Antibody Fv variants against a HigA family antidote protein

The target is a bacterial addiction module antidote protein of the HigA family: MAHDLIELSTPGEVLKEEFLDPLGITSYALAKAIFVDPPRIASIIKGSRKITADTALRFSRFFGNSAGFWMNMQTRYDLETQEEEKHEDLSKIHLYHTAS

The starting Fv, numbered sequentially along its heavy (H:) and light (L:) chains, is: VH: EVQLVQSGAEVKKPGESLKISCKGSGYTFTDFGIAWVRQMPGKGLEWMGMIDPYIGLIRYSPSFQGQVTISADKSITTAYLQWSSLKASDTAMYYCARRRRKGGIALDYWGQGTLVTVSS VL: DIVMTQTPLSSPVTLGQPASISCRSSQSIVFPDGIIKLSWLQQRPGQPPRLLIYKLSNRFSGVPDRFSGSGAGTDFTLKISRVEAEDVGVYYCMQALFEPWTFGGGTKVEIK

All structures and binding outcomes given here are predictions from a model, and none has been measured.

1. What verdict would you give H:I55P/H:R101L for binding the target? Unfavourable; predicted binding goes down, and the starting design remains the parent sequence. H:I55 in CDR-H2 rests against target V14, F69 and M73, while H:R101 in CDR-H3 grazes target S9, V14, E17 and E18. The mutant cannot be placed reliably on the target. Proline may distort its loop, and leucine removes a positive charge near two glutamates, so either edit could be responsible.

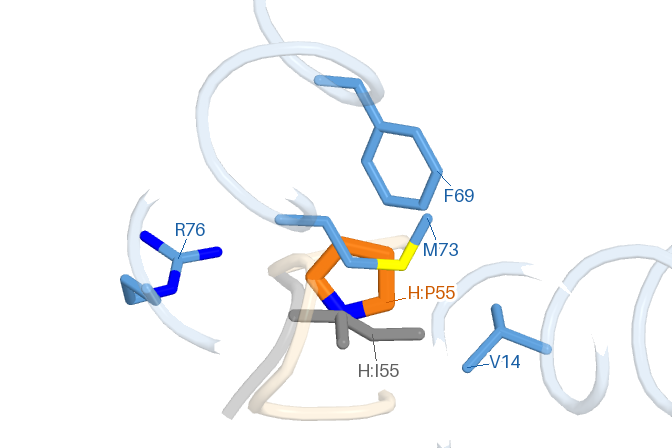
H:I55P is laid onto the parent sequence's pose, with the old side chain gray, the new one orange, and target V14, F69, M73 and R76 blue. Each close-up shows one of several predicted models, with close polar atoms joined by dashes; a bond that most other predictions lack is treated as absent in the text.

2. What verdict describes the predicted binding consequence of L:F31D? Improvement, and a large one, so this mutant becomes the parent sequence. The CDR-L1 phenylalanine lies against target D21, whereas aspartate forms a salt bridge with target K16. Elsewhere, L:K37 pairs with target E17 and L:F98 settles against target P22. These gains appear to outweigh placing a negative charge near target E17 and D21.

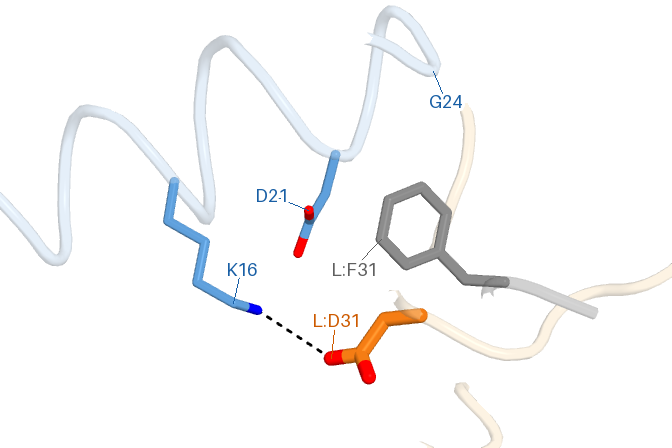
L:F31D is shown with target K16, D21 and G24.

3. Should H:L57F/L:D31K be considered a gain-of-binding mutant? No, it is predicted to lose binding heavily and is dropped. In the parent sequence, H:L57 in CDR-H2 touches target E18 and F69, and L:D31 pairs with target K16. The mutant has no dependable bound structure. Lysine probably turns the attraction to K16 into repulsion, although the bulkier phenylalanine may also fit poorly.

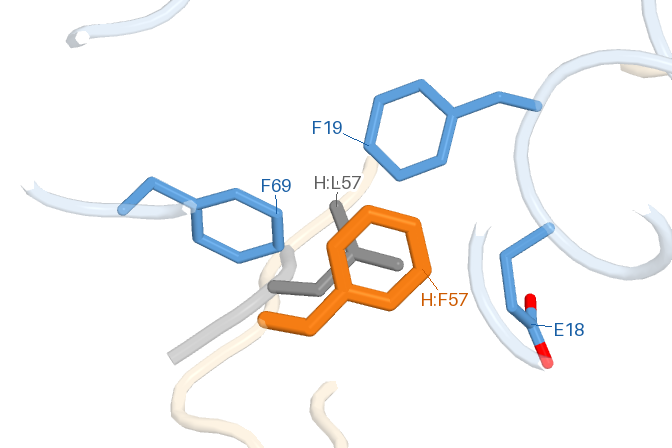
H:L57F is shown with target E18, F19 and F69.

4. Does H:D31Y/L:E99Y weaken or strengthen the binder's predicted grip? It strengthens it, and both edits are carried forward. In CDR-H1, H:D31 only brushes target E7, but tyrosine spreads across target D4, L5, E7, L8 and E80 and hydrogen bonds to E80. In CDR-L3, L:E99 sits near the like charge of target E18, whereas tyrosine hydrogen bonds to E18 and leans on target P22. H:T28 also gains a backbone hydrogen bond to target D4, while H:L57 leaves target F69. Both edits remove an acid from acidic surroundings, so either may help.

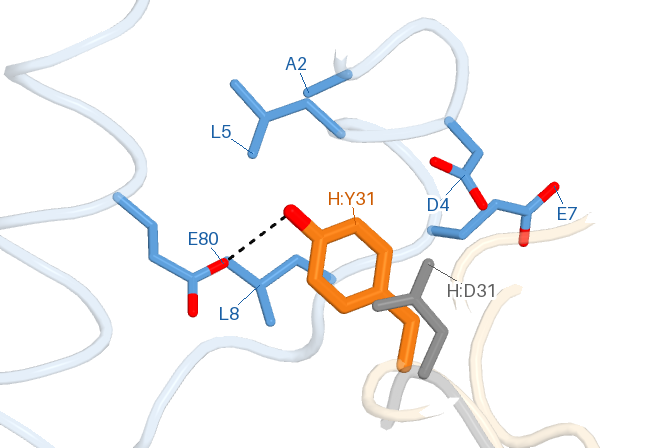
H:D31Y is shown with target A2, D4, L5, E7, L8 and E80.

5. How should H:K102L/L:D33K rank against the parent sequence? Far below it in predicted binding, so neither edit is kept. H:K102 in CDR-H3 forms a salt bridge with target E13, and L:D33 in CDR-L1 forms one with target K16. No convincing placement emerges for the mutant. Neither replacement can preserve its charge pair, a likely explanation, though the two effects cannot be separated.

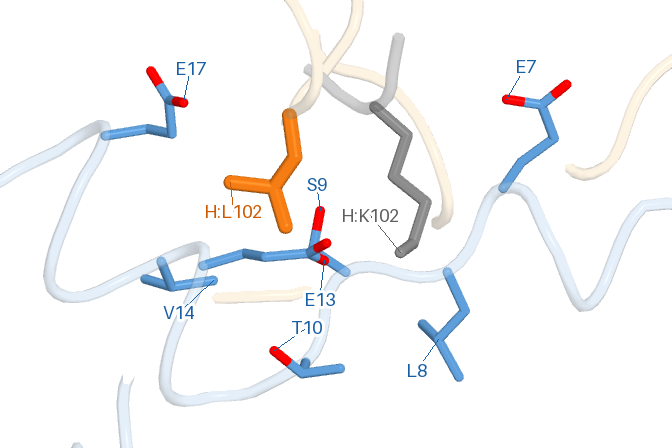
H:K102L is laid onto the parent sequence's pose, among target residues including E7, E13 and E17.

6. What is your verdict on H:F32H/L:P32S? Favourable; modelled binding goes up, and this mutant becomes the parent sequence. In CDR-H1, histidine keeps phenylalanine's contact with target E7 and adds a hydrogen bond to it. In CDR-L1, serine hydrogen bonds to target D21, which proline merely touches. Offering donors to these acids plausibly outweighs losing the contacts of H:T28 with target D4 and H:I105 with target E17, but neither edit can be credited alone.

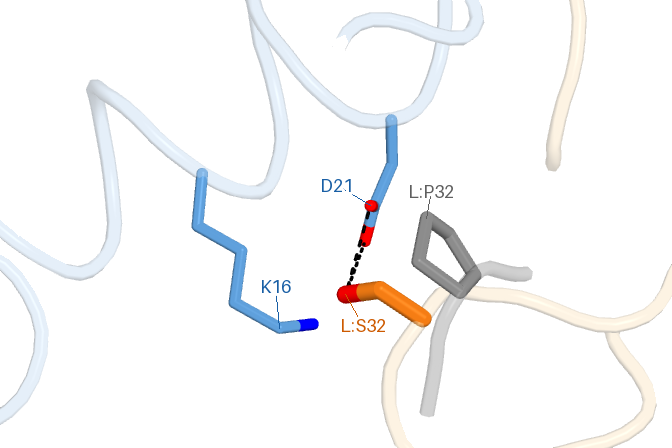
L:P32S is shown with target K16 and D21.

7. What does L:F98D bring for predicted binding? Decline, a steep one, and the parent sequence stands. The CDR-L3 phenylalanine covers target P22, while aspartate finds no lasting contact. L:S32 and L:D33 also lose their bonds to target D21 and K16. An acid seems a poor partner for the nonpolar proline ring, and new salt bridges from H:R99 and H:R101 to target E17 apparently fail to compensate.

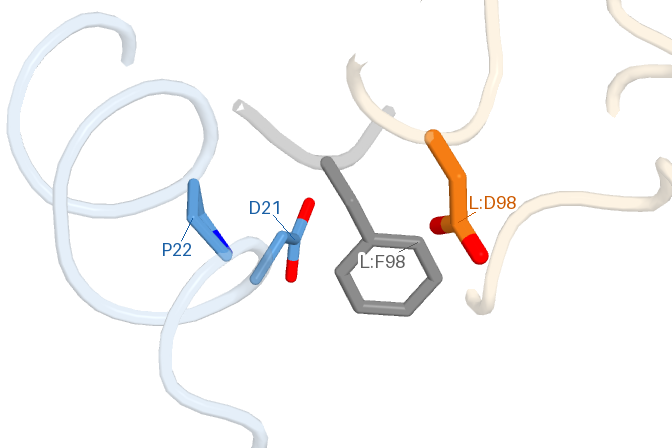
L:F98D is shown with target D21 and P22.

8. Does H:Y31D count as a gain-of-binding mutant? No, it is computed to lose binding, so tyrosine stays. Restoring the starting aspartate trades broad contact with target D4, L5, E7, L8, R76 and E80 for a hydrogen bond to target H3. H:T30 also loses its hydrogen bond to target R76, although H:Y54 picks up target E80. This isolates one edit of mutant 4 and suggests that the tyrosine's broad surface helps in its own right.

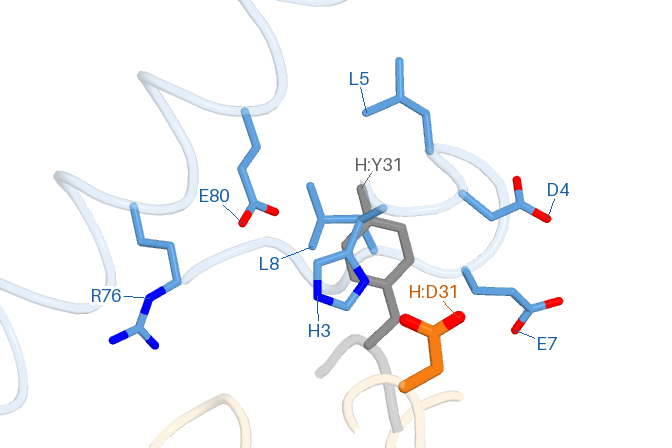
H:Y31D is shown with target H3, D4, L5, E7, L8, R76 and E80.

9. Would L:D31Y loosen or tighten the grip on the target? It is predicted to loosen it, and aspartate is retained. Tyrosine lies against target D21 and G24 and hydrogen bonds to the backbone of target I25 and T26, while L:K37 pairs with D21. However, the salt bridge from position 31 to target K16 disappears, as does the L:S32 bond to D21. Since aspartate outranks both aromatic residues here, charge pairing seems to matter more than surface coverage.

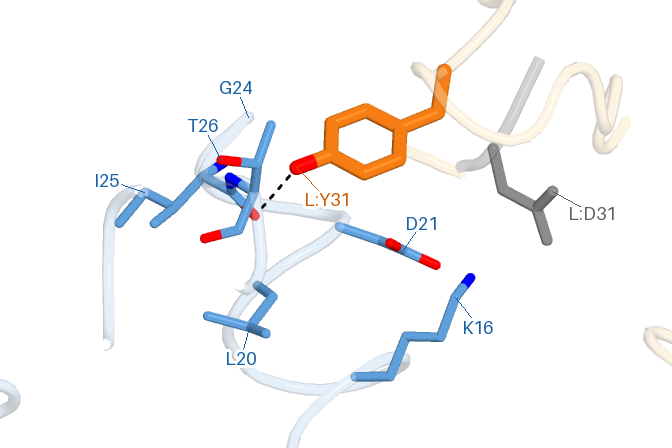
L:D31Y is shown with target K16, L20, D21, G24, I25 and T26.

10. Where does L:F98N rank relative to the parent sequence? Below it in modelled binding, so it is set aside. Asparagine only skims target D21 and P22, where phenylalanine sits against P22, and H:I105 regains contact with target E17. As with aspartate, a small polar side chain seems unable to replace the ring.

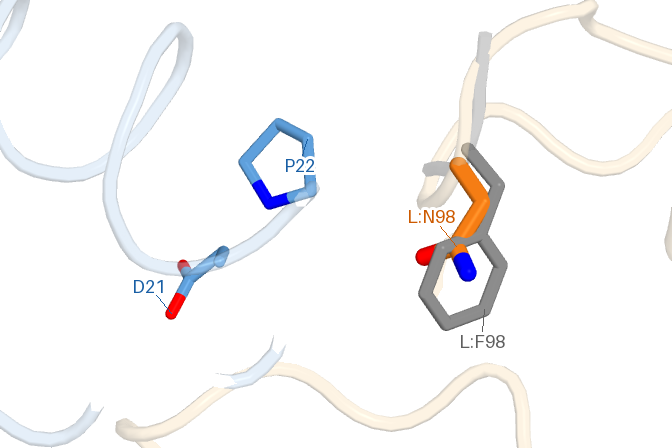
L:F98N is shown with target D21 and P22.

11. What verdict does H:Y54T/L:F98L earn? Unfavourable; expected binding falls, and both edits are discarded. Threonine in CDR-H2 still touches target R76, as the tyrosine does, and leucine still touches target P22. The contacts therefore do not explain the loss, although both new side chains are smaller.

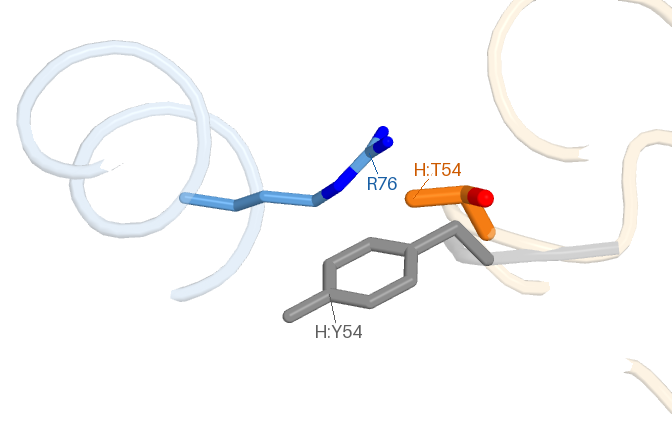
H:Y54T is shown with target R76.

12. Which word sums up the effect of L:L97T on computed binding? Decline, by a wide margin, so leucine stays. This CDR-L3 leucine rests on target D21, whereas threonine hardly reaches D21 or P22. Farther away, H:T30 loses its hydrogen bond to target R76, and H:Y31 shifts from target L5 and E7 to I6. The longer nonpolar side chain may help seat the whole Fv.

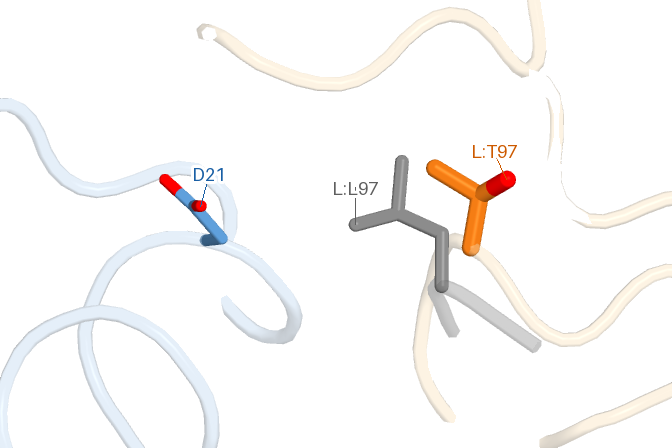
L:L97T is shown with target D21.

13. Is H:K102Y/L:F98K a gain-of-binding mutant? No, it loses a great deal of predicted binding, and the parent sequence is unchanged. Tyrosine keeps the lysine's contact with target E7 but gives up the salt bridge to target E13. L:K98 still meets target P22, now with a flexible charged chain in place of a ring. The lost salt bridge would fit mutant 5 too, but in both cases a second edit clouds the cause.

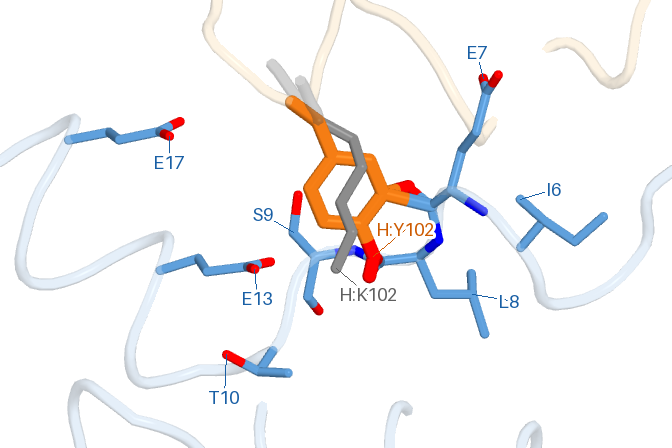
H:K102Y is shown among target residues including I6, E7, E13 and E17.

14. Does H:I55F strengthen or weaken the hold on the target? Neither; the modelled hold is essentially unchanged, and isoleucine is kept. Both side chains sit against target F69 and M73. This hydrophobic patch seems to accept a larger nonpolar group without rewarding it.

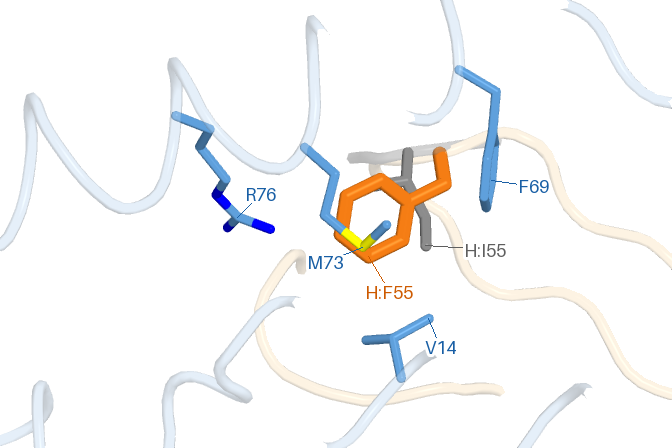
H:I55F is shown with target V14, F69, M73 and R76.

15. How would you rank H:L57N against the parent sequence? Far below it in predicted binding, so it is not adopted. Asparagine hydrogen bonds to target E18, which leucine rests against, and H:R99 and H:R101 gain salt bridges to target E17. Yet H:I55 loses target M73, H:Y31 loses target L5, and L:S32 loses target D21. Leucine's shape and nonpolar surface may support a fit that the new polar bonds cannot replace.

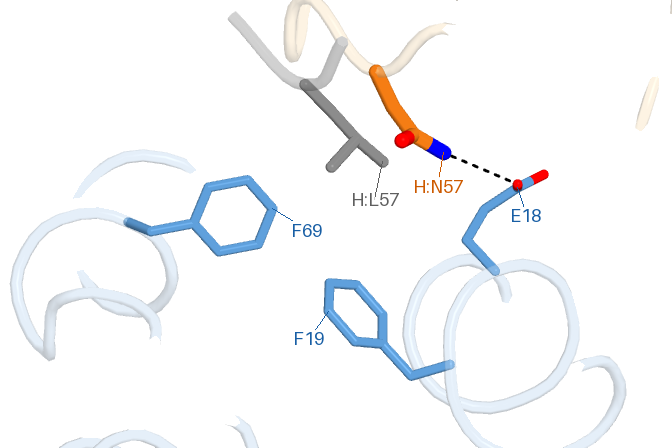
H:L57N is shown with target E18, F19 and F69.

16. What verdict would you give H:R59H? Neutral; predicted binding is flat, and arginine remains. This CDR-H2 arginine hydrogen bonds to the backbone of target E18, and histidine also hydrogen bonds to that residue. Either donor appears to serve.

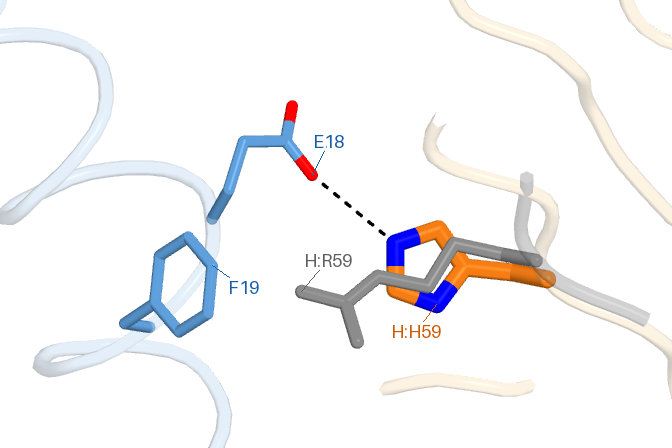
H:R59H is shown with target E18 and F19.

The best design overall is mutant 6, which carries H:D31Y/H:F32H/L:F31D/L:P32S/L:E99Y and is predicted to bind far better than the start. Its sequence is: VH: EVQLVQSGAEVKKPGESLKISCKGSGYTFTYHGIAWVRQMPGKGLEWMGMIDPYIGLIRYSPSFQGQVTISADKSITTAYLQWSSLKASDTAMYYCARRRRKGGIALDYWGQGTLVTVSS VL: DIVMTQTPLSSPVTLGQPASISCRSSQSIVDSDGIIKLSWLQQRPGQPPRLLIYKLSNRFSGVPDRFSGSGAGTDFTLKISRVEAEDVGVYYCMQALFYPWTFGGGTKVEIK

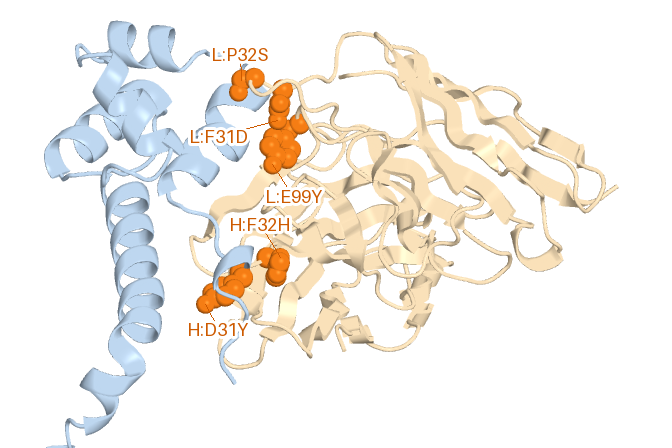
The whole final complex is shown with the target pale blue, the binder pale orange, and side chains that differ from the start as orange spheres.

On this largely acidic surface, the predictions favour matching charge locally. Target K16 calls for acids, most clearly L:D31 and probably L:D33. In the confidently modelled final complex, H:K102 pairs with target E13, and H:R99 and H:R101 pair with target E18. Hydrogen bond donors at H:H32, L:S32 and L:Y99 appear to suit target E7, D21 and E18 respectively, though each is tested only alongside another edit.

The predictions also favour a broad aromatic side chain at H:Y31, spanning target D4, L5, E7, L8 and E80, and another at L:F98 over target P22. Leucine is preferred at H:L57 and L:L97, even though these face the target acids E18 and D21. There is latitude at H:I55, which accepts phenylalanine, and at H:R59, which accepts histidine. The modelled outcomes argue against an acid at H:Y31, against giving up the salt bridges to target K16 or E13, and against small polar replacements for H:L57, L:L97 or L:F98, even when one offers a new hydrogen bond.